Mutating a minibinder against an AAA family ATPase

The target is an AAA family ATPase from Lactobacillus delbrueckii: MARALLNTPKILFLDEPTTGLDPQTRQHIWETIQRLQKEQGMTIFLTTHYMAEASAADYVLILDHGKIVAEGSPISLKELYSYDRLKPYPKKEQNLDNILSSLSLNWNKVADHYEVELRNTMDAIDIVEGIRDQLQSFEVLHGTMDDVFLNITGRRLRE

The starting binder is: MSTPERIARIFSRITGLPVRIVESSDDGYVELEIFPSGQRVRIYPDESLYLIVVSPDGKVEELR

All structures here are computed, so every effect on binding is a prediction rather than a measurement.

Round 1. Q: Binder L63, in a loop, rests against target Y59. Is binding up, down or flat after L63->M? A: About flat, by prediction, so the starting design remains our template. Methionine touches target E71 instead, perhaps trading one modest contact for another.

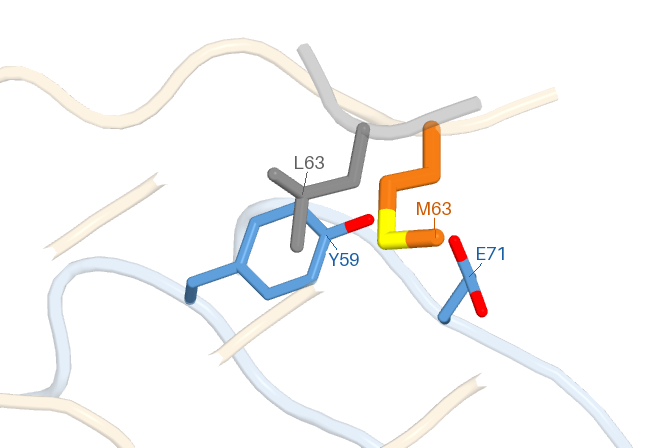
L63->M beside target Y59 and E71, with the old side chain gray, the new one orange and target residues blue. The close-ups each come from a single predicted structure, whose polar contacts are dashed; the text goes by what most predictions agree on, which may be fewer bonds.

Round 2. Q: Binder F11, in the first helix, lies against target F13 and F45. What happens with F11->A? A: Predicted binding decreases. The binder can no longer be placed reliably, probably because a methyl group cannot replace a ring in this aromatic cluster.

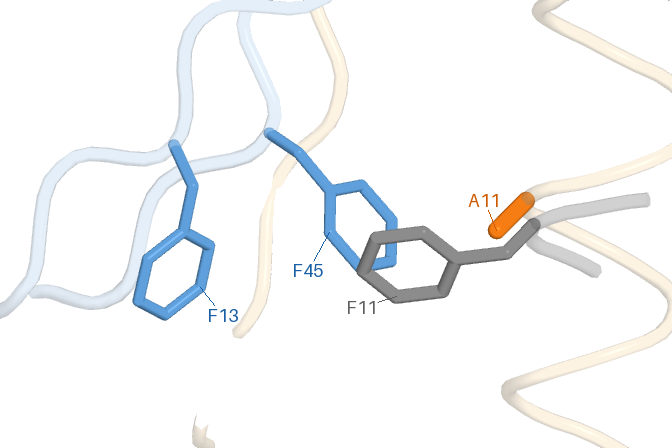
F11->A with target F13 and F45.

Round 3. Q: Binder loop residue P56 touches target G41, M42 and T43, and its backbone hydrogen-bonds to target Q37. Does P56->A loosen the hold? A: No, the predicted hold is firmer, and this becomes the template. Alanine still touches target G41 and M42, and its backbone now bonds to M42 and T43 instead of Q37. Removing proline's ring frees a backbone NH and may let the loop settle better.

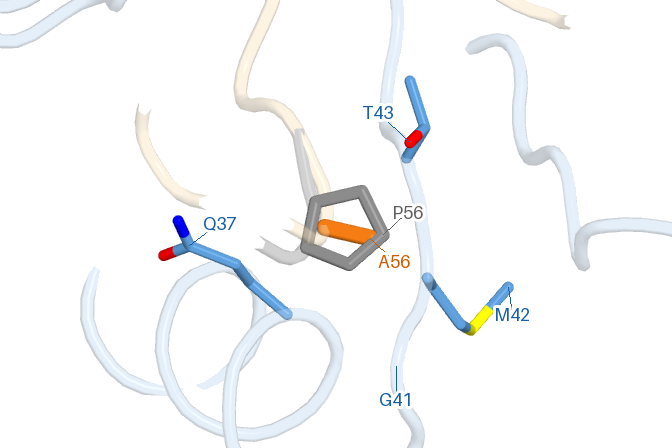
P56->A with target Q37, G41, M42 and T43.

Round 4. Q: Binder R42, in strand 3, only grazes target F13. If we make R42->Y, do we lose affinity? A: Yes, predicted affinity falls. Tyrosine makes equally little contact, and binder D46 no longer sits near the like charge of target E16. Neither observation explains the loss.

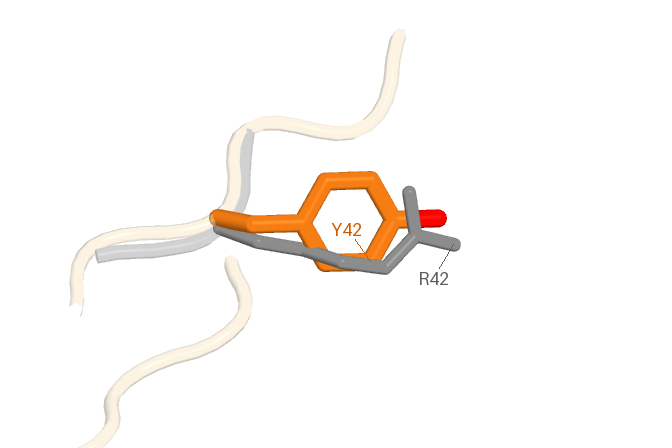
R42->Y, with no target residue near enough to draw.

Round 5. Q: In binder strand 4, Y50 touches a broad target patch including T48 and I62 and hydrogen-bonds to M145 and D146, while V53 meets target F45 and Y59. Binder A56 touches target G41 and M42. Does Y50->F + V53->M + A56->I disrupt association? A: Yes, modelled association suffers badly, leaving no dependable pose. The lost hydroxyl or crowding by the larger side chains could contribute, but we cannot separate them.

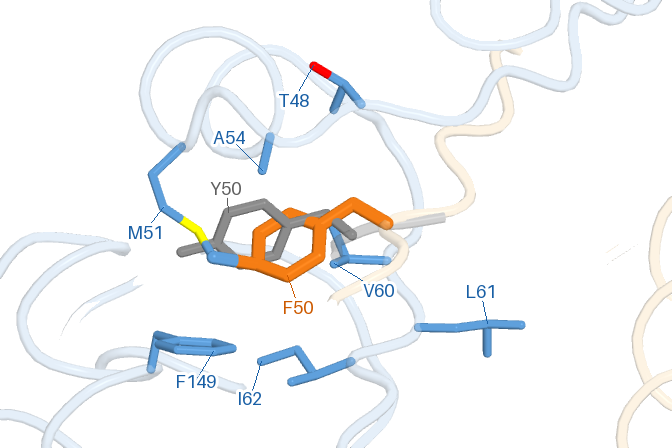
Y50->F with target residues including T48, A54 and I62.

Round 6. Q: In the binder's loops, L17 touches target P9, D46 lies near target E16, and A56 meets target G41 and M42. Up, down or flat after L17->K + D46->W + A56->L? A: Far down in the prediction, with the binder's position uncertain. As in round 5, binder position 56 gains bulk, which may crowd the loop, though neither round isolates that change.

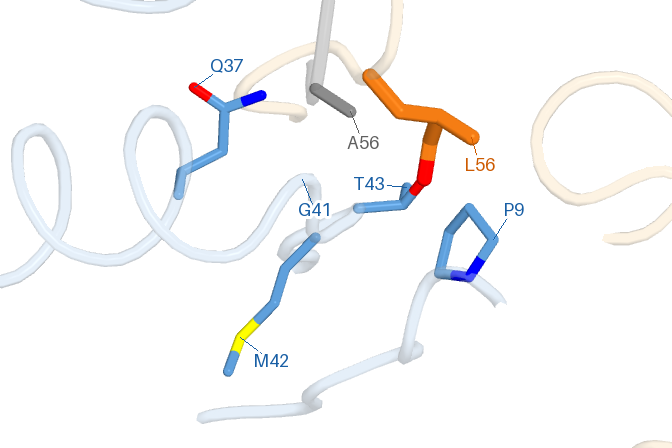
A56->L with target residues including G41, M42 and T43.

Round 7. Q: Binder F11 meets target F13 and F45, and loop residue E47 shares a backbone bond with target H65. Binder S48, starting strand 4, hydrogen-bonds to target D64 and R155. What happens with F11->Y + E47->R + S48->E? A: Predicted binding drops steeply, and no clear arrangement emerges. Glutamate might repel target D64, arginine might repel target R155, or the added hydroxyl might suit the aromatic cluster poorly.

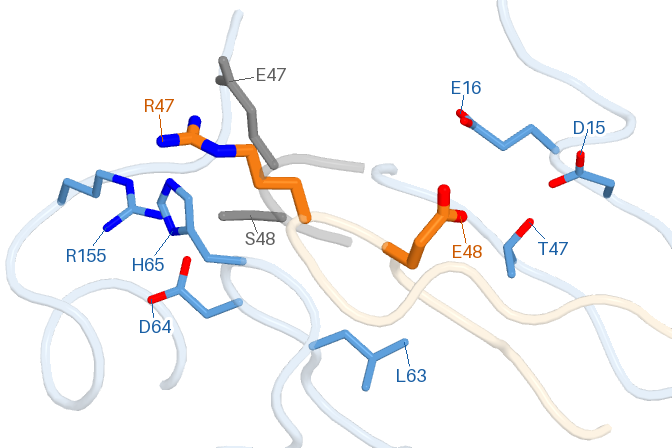
S48->E + E47->R laid onto the template's pose, near target D64, H65 and R155.

Round 8. Q: Binder T15, in the first helix, contacts target I11 and F45. Does T15->A reduce the hold? A: Yes, the computed hold weakens. Alanine reaches the same partners but presumably fills the space between them less fully.

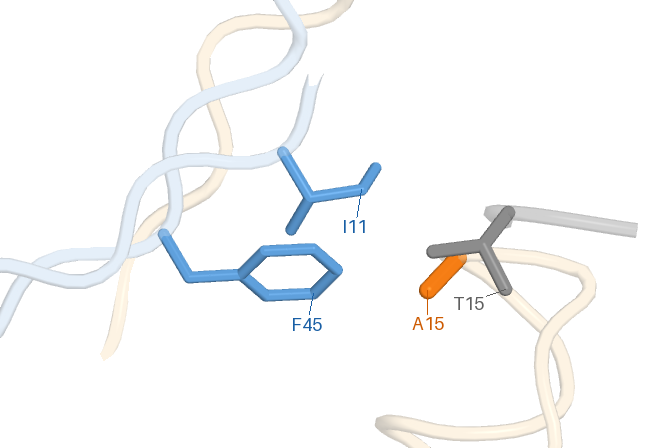
T15->A with target I11 and F45.

Round 9. Q: Binder I52, in strand 4, nestles among target residues including W30, L46, A54 and V60. If we make I52->R, do we lose affinity? A: Yes, predicted affinity falls sharply, and the binder has no convincing placement. Burying a long, charged side chain in this largely nonpolar pocket is likely costly.

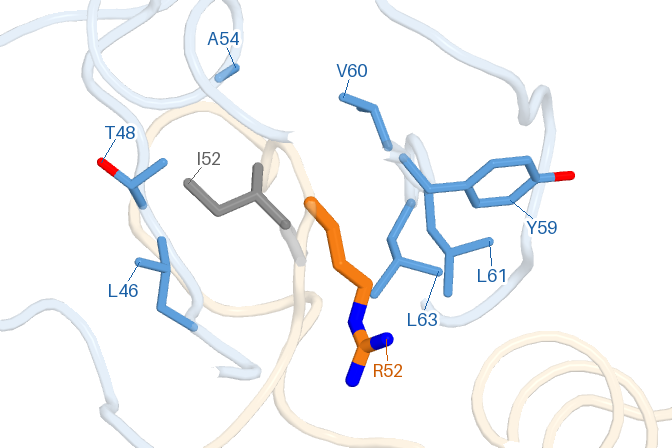
I52->R with target residues including L46, A54 and V60.

Round 10. Q: Binder I14, in the first helix, touches target F45, R42 grazes target F13, and L49, in strand 4, contacts target T47 and L63. Does I14->V + R42->Y + L49->E disrupt association? A: Yes, modelled association weakens. Valine and tyrosine keep the same partners, while glutamate loses the packing against target L63 and approaches target E16. Repulsion is plausible, but R42->Y was already unfavorable alone.

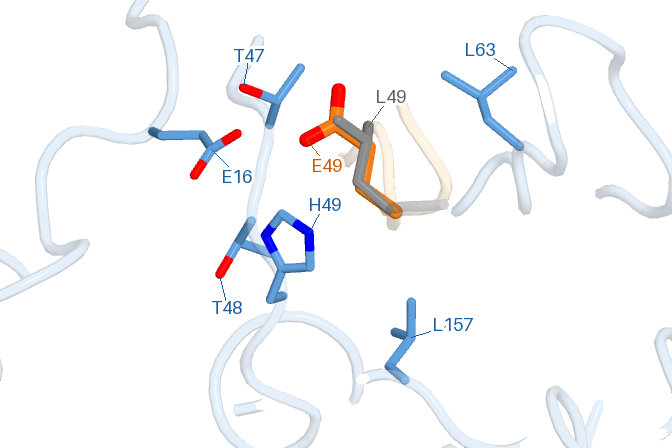
L49->E with target residues including E16, T47 and L63.

Round 11. Q: Binder loop residue S55 leans on target D58, and its backbone bonds to target Q37 and D58. Up, down or flat after S55->G? A: Down, by prediction. The bond to target Q37 disappears, and binder A56 loses target G41 and M42. Glycine may make the loop too flexible.

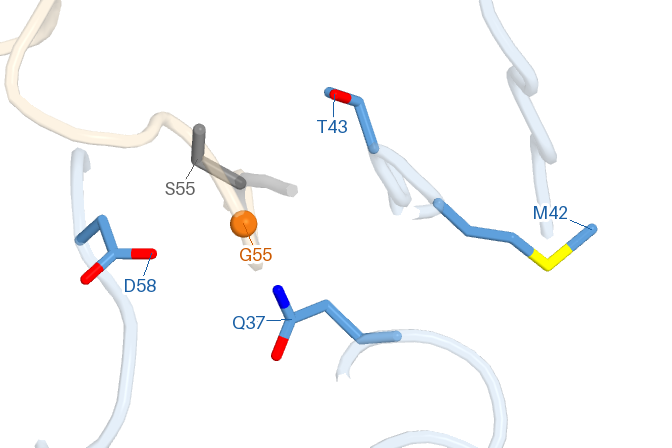
S55->G with target Q37, M42, T43 and D58.

Round 12. Q: In the binder's first helix, R6 forms a salt bridge with target E71, and F11 meets target F13 and F45. Binder loop residue Y44 skims target D15. What happens with R6->Y + F11->L + Y44->H? A: Computed binding decreases. A hydrogen bond replaces the salt bridge, leucine misses target F13, and histidine stays peripheral. Binder T15 also loses target F45, suggesting a less snug helix, though no single mutation can be blamed.

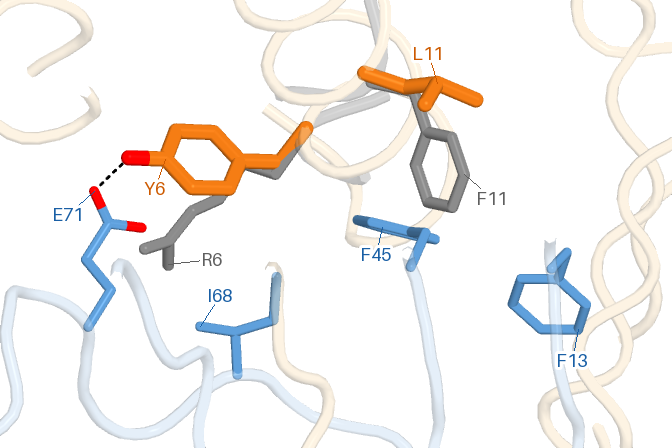
R6->Y + F11->L with target F13, F45, I68 and E71.

Round 13. Q: Binder Q39, in strand 3, brushes target I11, D46 neighbors target E16, and I52 fills the pocket by target L46. Does Q39->V + D46->L + I52->M loosen the hold? A: Yes, the predicted hold is far weaker, with no trustworthy pose. Flexible methionine may fit the pocket poorly, but the other mutations cloud that inference.

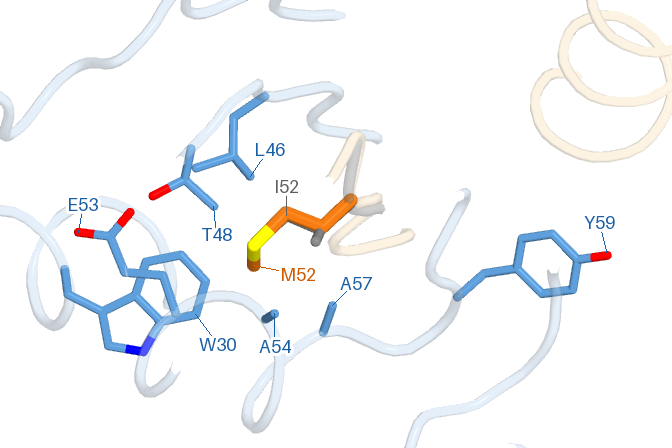
I52->M with target residues including W30, L46 and A54.

Round 14. Q: Binder S55 rests on target D58, with backbone bonds to it and target Q37. If we make S55->N, do we lose affinity? A: Yes, expected affinity falls. Both bonds survive, but packing on target D58 goes, as does binder L17's contact with target P9. Binder A56 gains a bond to target Q37, so the contacts give no clear explanation.

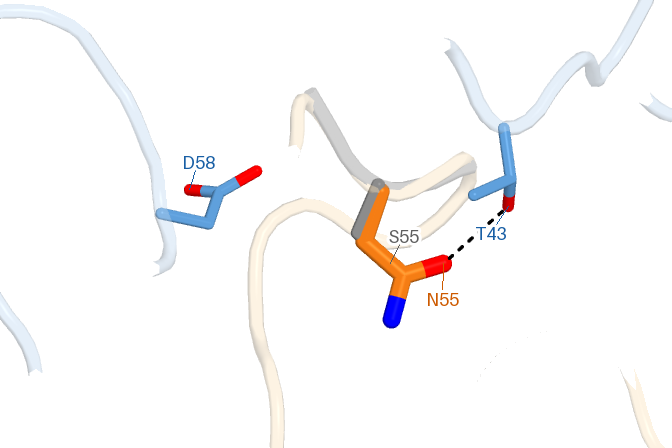
S55->N with target T43 and D58.

Round 15. Q: Binder D46 lies near target E16, and binder Y50 covers the patch around target T48 and I62. Binder V54, in strand 4, touches target W30, I33 and Q37. Does D46->S + Y50->L + V54->F disrupt association? A: No, predicted association improves, and all three enter the template. Serine removes a like-charge pairing, and phenylalanine additionally reaches target L46, A56 and A57. Leucine gives up tyrosine's side-chain hydrogen bonds but sits against target T48, M51 and I62. Less repulsion and fuller packing at binder position 54 may both help, though each mutation's share is unknown.

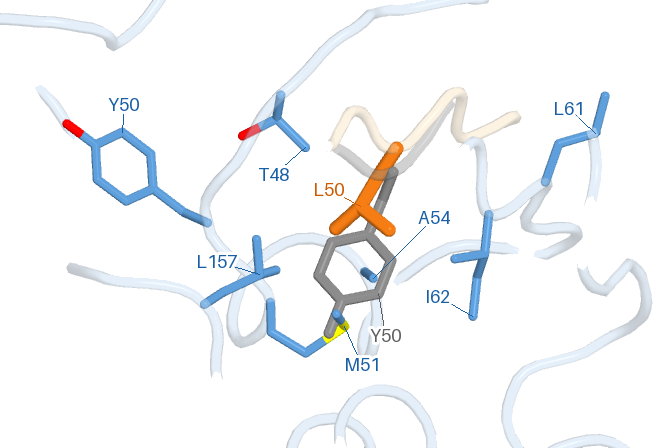
Y50->L with target residues including T48, M51 and I62.

Round 16. Q: Binder S55 still makes backbone bonds to target Q37 and D58. Up, down or flat after S55->Y? A: Far down, as modelled. Tyrosine keeps both bonds and lies against target D58 and Y59, but binder E47 loses a salt bridge with target R155, and binder L49 loses packing on target L63. Accommodating the ring may shift the strand.

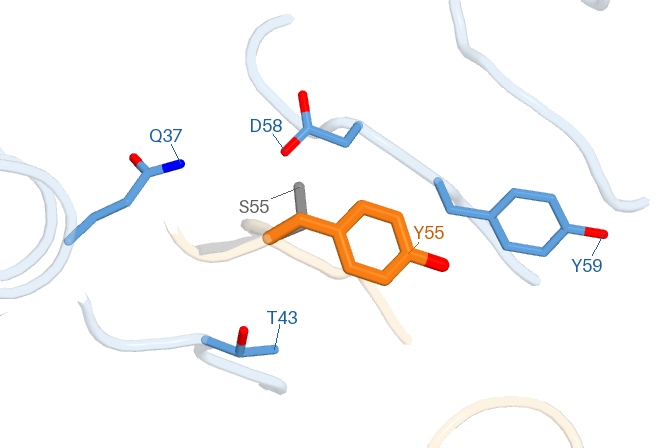
S55->Y with target Q37, T43, D58 and Y59.

Round 17. Q: Binder I52 contacts target W30, L46, T48, E53, A54, A57 and V60. Does I52->L reduce the hold? A: No, the predicted hold is firmer, and the mutation joins the template. Leucine keeps the backbone bond to target L46 and every partner except W30. Its different branching may fit more comfortably, although the contacts alone do not explain the gain.

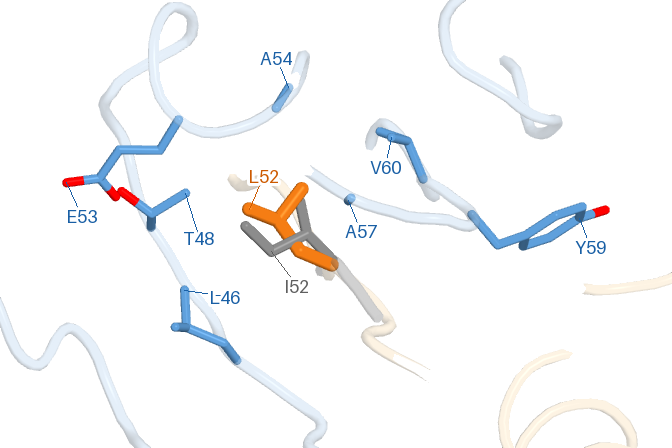
I52->L with target residues including L46, A54 and V60.

The best design carries D46->S + Y50->L + I52->L + V54->F + P56->A. It has a confidently modelled interface and is predicted to bind far better than the starting binder.

Its sequence is: MSTPERIARIFSRITGLPVRIVESSDDGYVELEIFPSGQRVRIYPSESLLLLVFSADGKVEELR

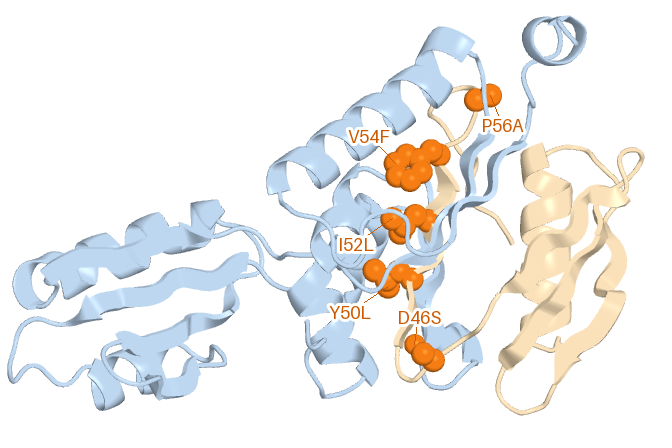
The final complex, with the target pale blue, the binder pale orange and the changed side chains as orange spheres.

What does this target want from a binder? The predictions favor a binder strand, positions 49 to 54, whose backbone pairs with target I44, L46 and T48 on one side and D58, Y59, L61 and L63 on the other. Its favored side chains are nonpolar: leucine at 52 and, on evidence from a combined change that also removed the charge at 46, leucine at 50 and phenylalanine at 54. In the following loop, they favor serine at 55 and alanine at 56.

On the binder's helix, the predictions favor keeping aromatic F11 against target F13 and F45, T15 against target I11 and F45, and, less certainly, positive R6 beside target E71. They argue against arginine at binder position 52, alanine at 11 or 15, tyrosine at 42, and glycine, asparagine or tyrosine at 55. Acidic residues at 48 or 49 and bulky ones at 56 also look unfavorable, though these appear only alongside other mutations.